# Side-chain replacements in an antibody Fv against a Sphingomonas DUF4214 protein

Our target was a DUF4214 domain-containing protein from Sphingomonas.

Target sequence: MSRPFKREAEGSVAKALSYGASDAQALVDVCYHAVLGRAPDPAGLTAYCGMIHDRPDRETLIAMVRSIAMSEEARDYREHHLSAQERSAAR

Starting Fv, numbered sequentially along each chain: VH: EVQLVQSGAEVKKPGASVKVSCKASGYTFTDSDIHWVRQAPGQGLEWIGYIFLPAGITTYRRKFQGRVTMTADTSTSTVYMELSSLRSEDTAVYYCARQGYPSRGASGFDYWGQGTLVTVSS VL: DVQVTQSPSSLSASVGDRVTITCRSSQSLQDSYGRNYLSWYLHKPGKAPQLLIYEASKLASGVPDRFSGSGSGTDFTLTISSLQPEDFATYYCQQSEYIPFTFGQGTKVEIK

Folding the sequences together gives this model.
Amino acid sequence: MSRPFKREAEGSVAKALSYGASDAQALVDVCYHAVLGRAPDPAGLTAYCGMIHDRPDRETLIAMVRSIAMSEEARDYREHHLSAQERSAAR
Amino acid sequence: EVQLVQSGAEVKKPGASVKVSCKASGYTFTDSDIHWVRQAPGQGLEWIGYIFLPAGITTYRRKFQGRVTMTADTSTSTVYMELSSLRSEDTAVYYCARQGYPSRGASGFDYWGQGTLVTVSS
Amino acid sequence: DVQVTQSPSSLSASVGDRVTITCRSSQSLQDSYGRNYLSWYLHKPGKAPQLLIYEASKLASGVPDRFSGSGSGTDFTLTISSLQPEDFATYYCQQSEYIPFTFGQGTKVEIK
């Protein structure tokens, strides 16, 4: 007896991917740790979560990652992972 | 050295609008958020909202929603706050303040503008 | 909105006194990483507020070490170990865990 391809299966297949509040927070949190080496502050978390909720697509997530990665803080974080001797010598 | 320099005092009538500028220097402007705080005569400090410059996102305290607009001009490193439909209770000194990056979970307003007095009188 | 309430509203003290000011939040200001989003500011008439303490206990750059902050969760304290003439001012606590950010009502420290 075949199950009708009904609301259940159509709902699963036709349902657009969406992000819940906890999904957006997790994405922002992972990005902050990966790029800045820290958890997001409340202002940053609120802003990026709002951005993701407004447009929950791949382009928005990429824009967020680029925005964080291009910051001076991201550059400082990468530099702090180099030894102080290497930075002093490069001067 | 980090500096936030605000535009001069304003005198307005009820129902008018005011636009206060805050010019930042001495740091990478787009790396931080700028907050606006006011103090009415004889009152404490009241947070208005902020512009999150890395993404250009604004968030306003509910009581100001619909009357306040915050914008930035990255070419001049300047943030603007416009408050419309002014009332006498909007008479206050308005401050811009930076919430910069430099530490894990930094949350303090470490640099402030000098303040802009806005007087609303009939 | 999260309320933060200071105590006392005012106090009188002499140069050299130890002064304590408390701030109580209506909700915990501690995040899941153990950070406490509470700051302390000094404010004198005609000047911008000055950050003293951030994240409950971290001393801001250029602030004398006679200022210290303590506490976690909902209860916080600012301590001035030996009051100086320049410390007569109004002090504000501020929470930044929840939008909107909110300030305490202020504590005025006056010369006795």

Every structure and every shift in binding here was computed, not measured.

## Heavy-chain D31R + Q99N

Heavy-chain D31 lay against target S71 and hydrogen-bonded to the E72 backbone, while heavy-chain Q99 grazed target D41 and A43. Following D31R + Q99N, the target was predicted to be bound far worse than by the starting design. No reliable pose emerged to explain why, and the start remained the parent sequence.

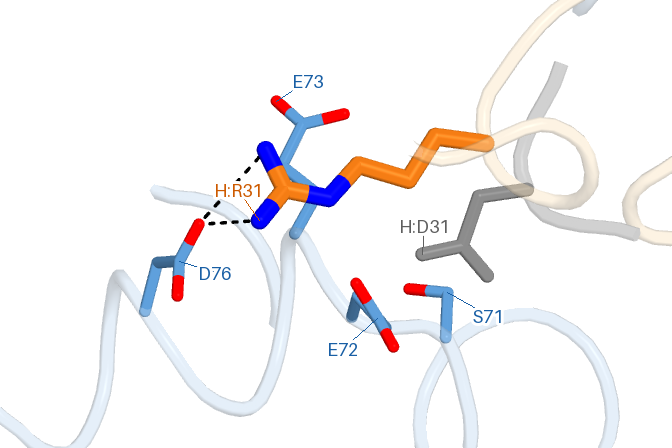
Heavy-chain D31R near target S71, E72, E73 and D76, with the old side chain gray, the new one orange and target residues blue. Dashes in these pictures mark polar contacts in a single prediction; some don't hold up in repeat predictions, and the text doesn't count them.

## Light-chain E97V

Light-chain E97 only brushed target P42. When the binder carried E97V, its predicted affinity rose. Valine touched P42 just as lightly, but heavy-chain D31 gained a hydrogen bond to the target's E73 backbone, and heavy-chain Q99 one to target D41. Shedding a negative charge near that aspartate may have helped. This variant became the parent sequence.

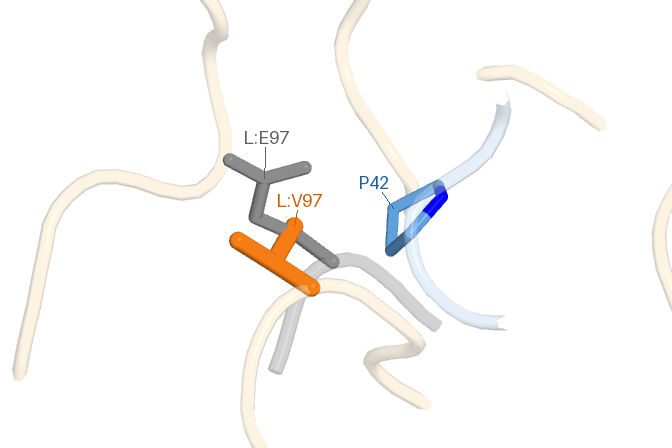
Light-chain E97V beside target P42.

## Heavy-chain Y101F

Heavy-chain Y101 made glancing contact with target E73. Introduced into the parent sequence, Y101F produced a loss in modelled binding, although phenylalanine settled against E73. Only a hydroxyl had gone, so this charged patch perhaps preferred a ring with a polar tip.

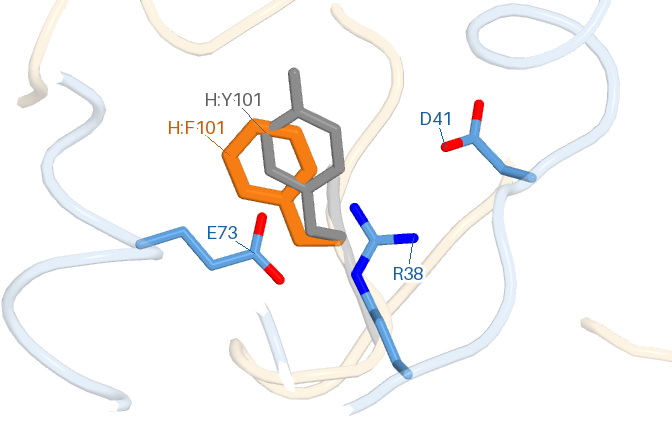
Heavy-chain Y101F among target R38, D41 and E73.

## Heavy-chain Y101P + S103P

Heavy-chain Y101 skimmed target E73, and heavy-chain S103 hydrogen-bonded to it. What Y101P + S103P produced was much weaker predicted binding. P101 rested on E73, but P103 made no lasting contact, and heavy-chain Q99 lost its bond to target D41. Besides removing a hydrogen bond, the prolines may have distorted CDR-H3.

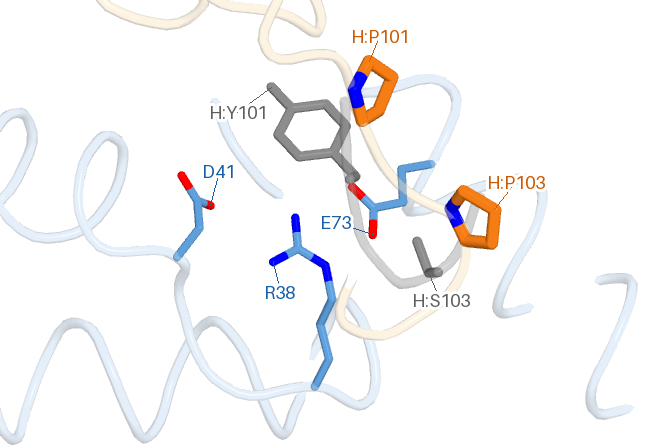
Heavy-chain Y101P + S103P with target R38, D41 and E73.

## Heavy-chain F52W

Heavy-chain F52, in CDR-H2, sat on a target helix at G44, A47 and Y48. Following F52W, the target was expected to be bound far worse than by the parent sequence. The complex could not be placed with confidence; possibly the larger indole overfilled a snug site.

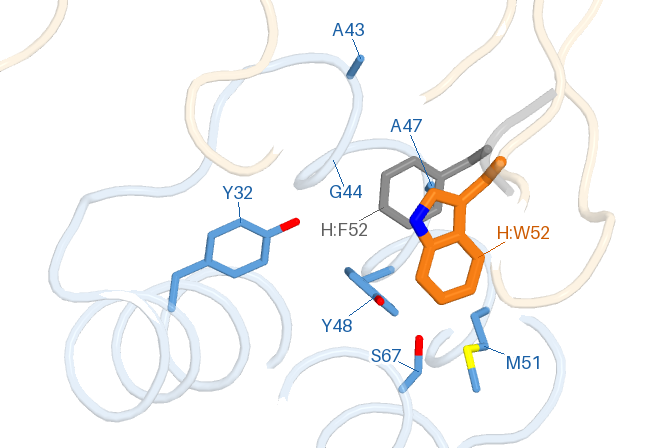
Heavy-chain F52W laid onto the earlier design's pose, near target G44, A47 and Y48.

## Light-chain Y37F + V97A

Both light-chain residues met target P42, Y37 closely and V97 marginally. With Y37F + V97A in the binder, computed affinity rose. Those contacts stayed much the same, while light-chain R35 gained packing and a backbone hydrogen bond at target A39. The smaller side chains may have let the loops settle, though neither replacement was tested alone. Both entered the parent sequence.

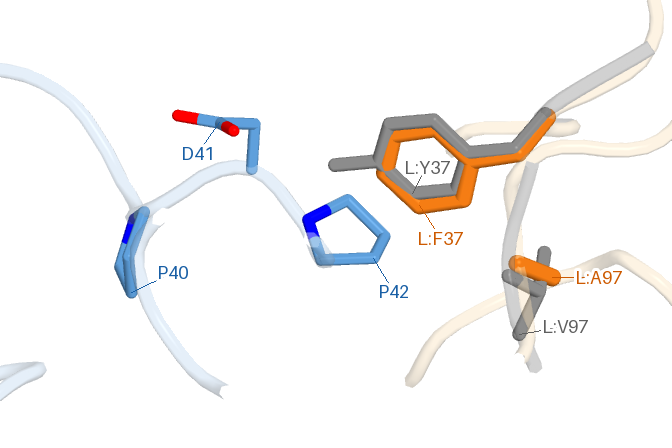
Light-chain Y37F + V97A by target P40, D41 and P42.

## Heavy-chain D31R + H35I

Heavy-chain D31 lay on target S71 and E72, bonding to the latter's backbone, and heavy-chain H35 grazed target A43. Introduced together, D31R + H35I produced a large loss in predicted binding. R31 reached target M70 but lost the backbone bond and approached positively charged R75, while I35 had no stable contact. Hydrogen bonds from heavy-chain T28 to target E72 and heavy-chain Q99 to target D41 also vanished. Repulsion was plausible, and both D31R trials fared badly, but neither isolated it.

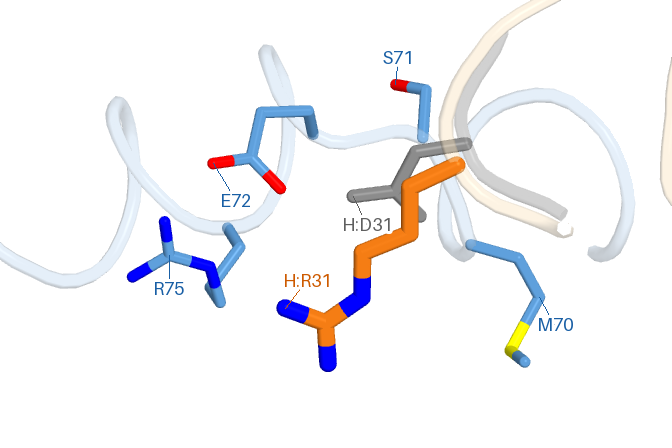
Heavy-chain D31R near target M70, S71, E72 and R75, with the old binder laid onto the new pose.

## Heavy-chain P54D

Heavy-chain P54 hydrogen-bonded through its backbone to target S67. What P54D produced was weaker modelled binding. Yet aspartate bonded to target Y48 and S67, and further contacts appeared elsewhere, so the contacts did not explain the loss. Stripping water from a carboxylate, or loosening CDR-H2, may have cost more than they returned.

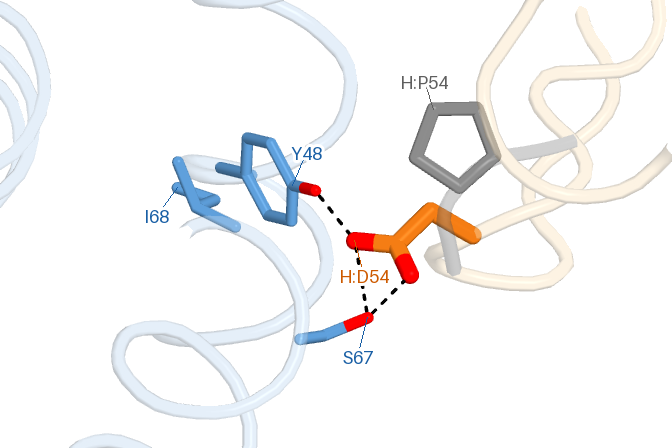
Heavy-chain P54D with target Y48, S67 and I68.

## Light-chain A97M

Light-chain A97, in CDR-L3, scarcely reached target P42. Following A97M, the target was predicted to be bound about as well as by the parent sequence, which kept its alanine. Methionine also just grazed P42, suggesting that size mattered little here once the glutamate was gone.

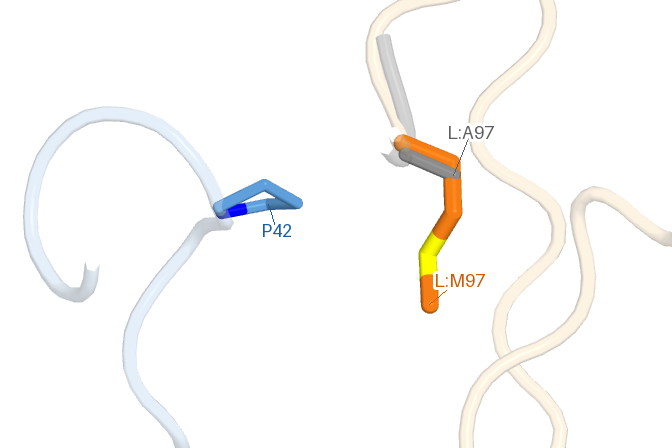
Light-chain A97M next to target P42.

## Light-chain Y33L

Light-chain Y33, in CDR-L1, hydrogen-bonded to target D29 and leaned on target H33 and A39. When the binder carried Y33L, its predicted affinity fell steeply. Leucine kept only a faint touch on A39. Losing both the hydroxyl's bond and the ring's broad packing was the likely cause.

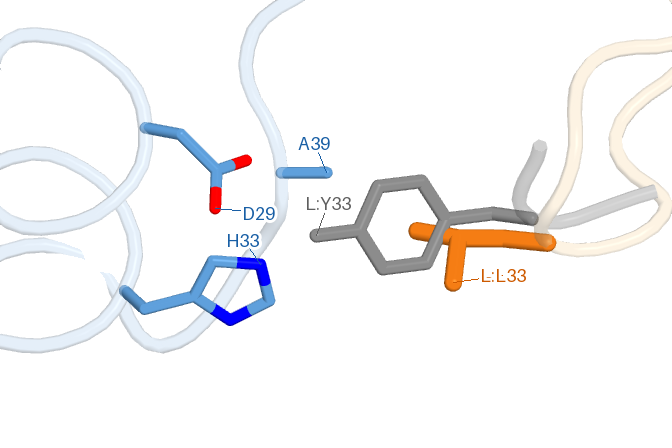
Light-chain Y33L facing target D29, H33 and A39.

## Heavy-chain Y50R

Heavy-chain Y50 pressed against target A43 and hydrogen-bonded to its backbone. Placed in the parent sequence, Y50R produced a large loss in computed binding. Arginine kept both interactions, so the contacts gave no clear answer. A flexible, charged side chain may have been costly to bury where a ring had sat.

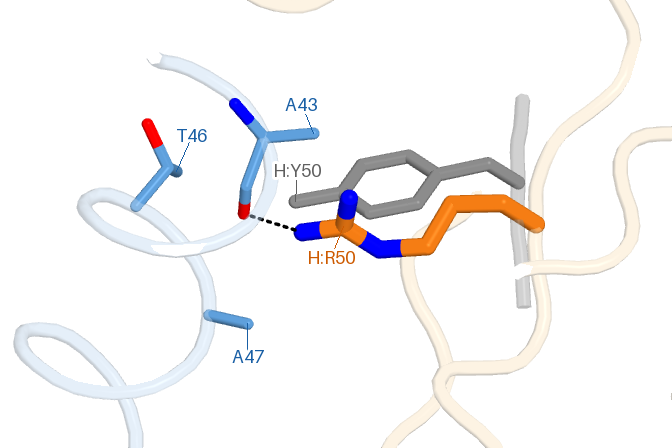
Heavy-chain Y50R alongside target A43, T46 and A47.

## Heavy-chain S103T + light-chain F101K

Heavy-chain S103 now only brushed target E73, as light-chain F101 did target A43. What S103T + F101K produced was far weaker predicted binding, without a dependable pose. Lysine may have disturbed the packing between the antibody's chains, but this trial could not separate the replacements.

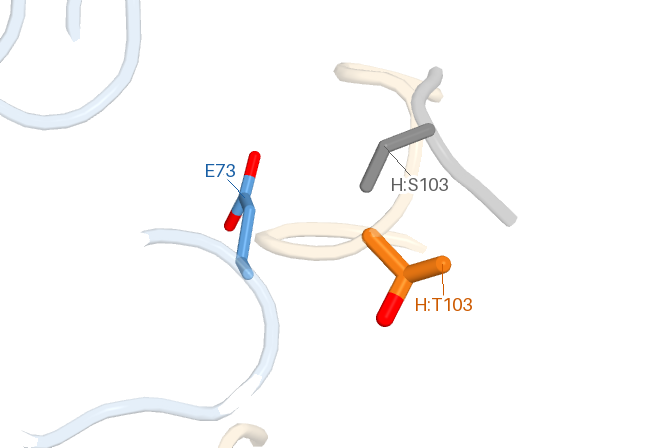
Heavy-chain S103T laid onto the earlier design's pose, beside target E73.

## Heavy-chain D31Y + Y101P

Heavy-chain D31 held target S71 and E72, while heavy-chain Y101 skimmed target R38 and E73. Following D31Y + Y101P, the target was expected to be bound worse than by the parent sequence. Y31 lay on S71 and E73 without the backbone bond, P101 made no persistent contact, and heavy-chain R104 lost its salt bridge to target E72. Either replacement could have loosened this polar network.

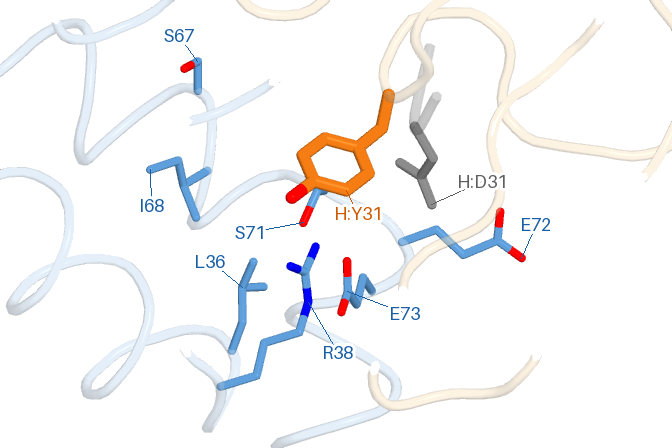
Heavy-chain D31Y near target S71, E72 and E73.

## Heavy-chain Y101Q + light-chain R35Y

Heavy-chain Y101 lightly touched target R38 and E73; light-chain R35 rested on target A39 and bonded to the backbones of A39 and P40. With Y101Q + R35Y in the binder, modelled affinity fell sharply. Q101 kept the faint contacts, but Y35 found no steady partner. Losing arginine's hold on that target loop probably contributed, though Y101Q may have too.

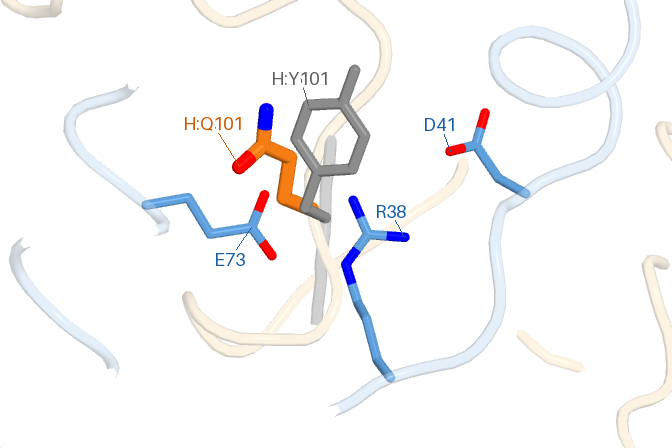
Heavy-chain Y101Q among target R38, D41 and E73.

## Heavy-chain I57F + Q99N

Heavy-chain I57 sat on target A47, and heavy-chain Q99 hydrogen-bonded to target D41. Introduced into the parent sequence, I57F + Q99N produced a gain in predicted binding. F57 spread over target T46, A47 and G50, and heavy-chain A55 reached target M51, while N99 merely grazed D41 and A43. Broader coverage of the helix may have outweighed the lost bond, though neither replacement was isolated. Both were kept.

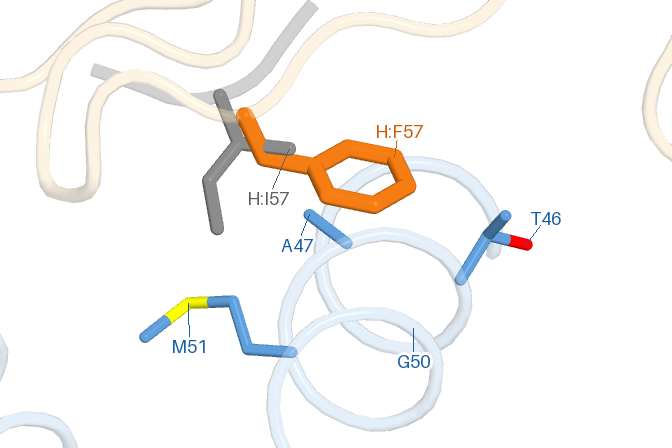
Heavy-chain I57F against target T46, A47, G50 and M51.

## The resulting design and the target's preferences

The best design carried heavy-chain I57F + Q99N and light-chain Y37F + E97A, and was predicted to bind far better than the start.

Its sequence: VH: EVQLVQSGAEVKKPGASVKVSCKASGYTFTDSDIHWVRQAPGQGLEWIGYIFLPAGFTTYRRKFQGRVTMTADTSTSTVYMELSSLRSEDTAVYYCARNGYPSRGASGFDYWGQGTLVTVSS VL: DVQVTQSPSSLSASVGDRVTITCRSSQSLQDSYGRNFLSWYLHKPGKAPQLLIYEASKLASGVPDRFSGSGSGTDFTLTISSLQPEDFATYYCQQSAYIPFTFGQGTKVEIK

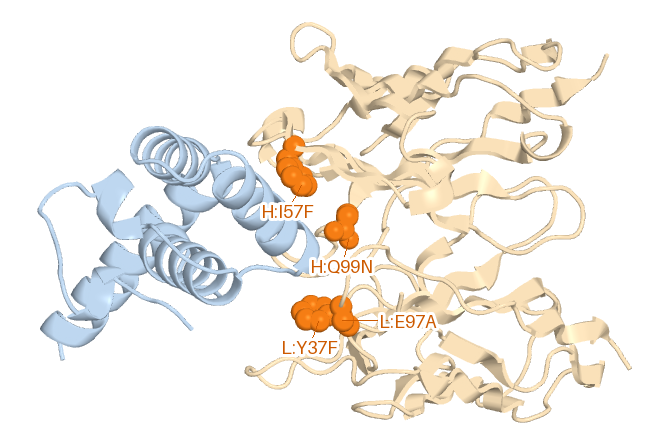
The whole final complex, target pale blue and binder pale orange, with side chains that differ from the start as orange spheres.

So what did this target want? The predictions favored aromatic rings on the small residues of its A43 to M51 helix: tyrosine at heavy-chain 50, phenylalanine at 52 and, in combination with N99, phenylalanine at 57. In the light chain, they favored Y33 bonding to target D29, and an uncharged residue at 97. With less direct evidence, they also favored light-chain R35 on the target's P40 backbone and light-chain F37 on P42. At the acidic target patch of E72, E73 and D76, the preferred design kept polar contacts from heavy-chain T28, D31 and R104, along with tyrosine at heavy-chain 101.

The predictions argued against arginine at heavy-chain 50, tryptophan at 52, aspartate at 54 and phenylalanine at 101, and against leucine at light-chain 33. Paired trials also cast suspicion on replacing heavy-chain D31, adding prolines to CDR-H3 and putting lysine at light-chain 101. Extra contacts alone did not guarantee tighter predicted binding.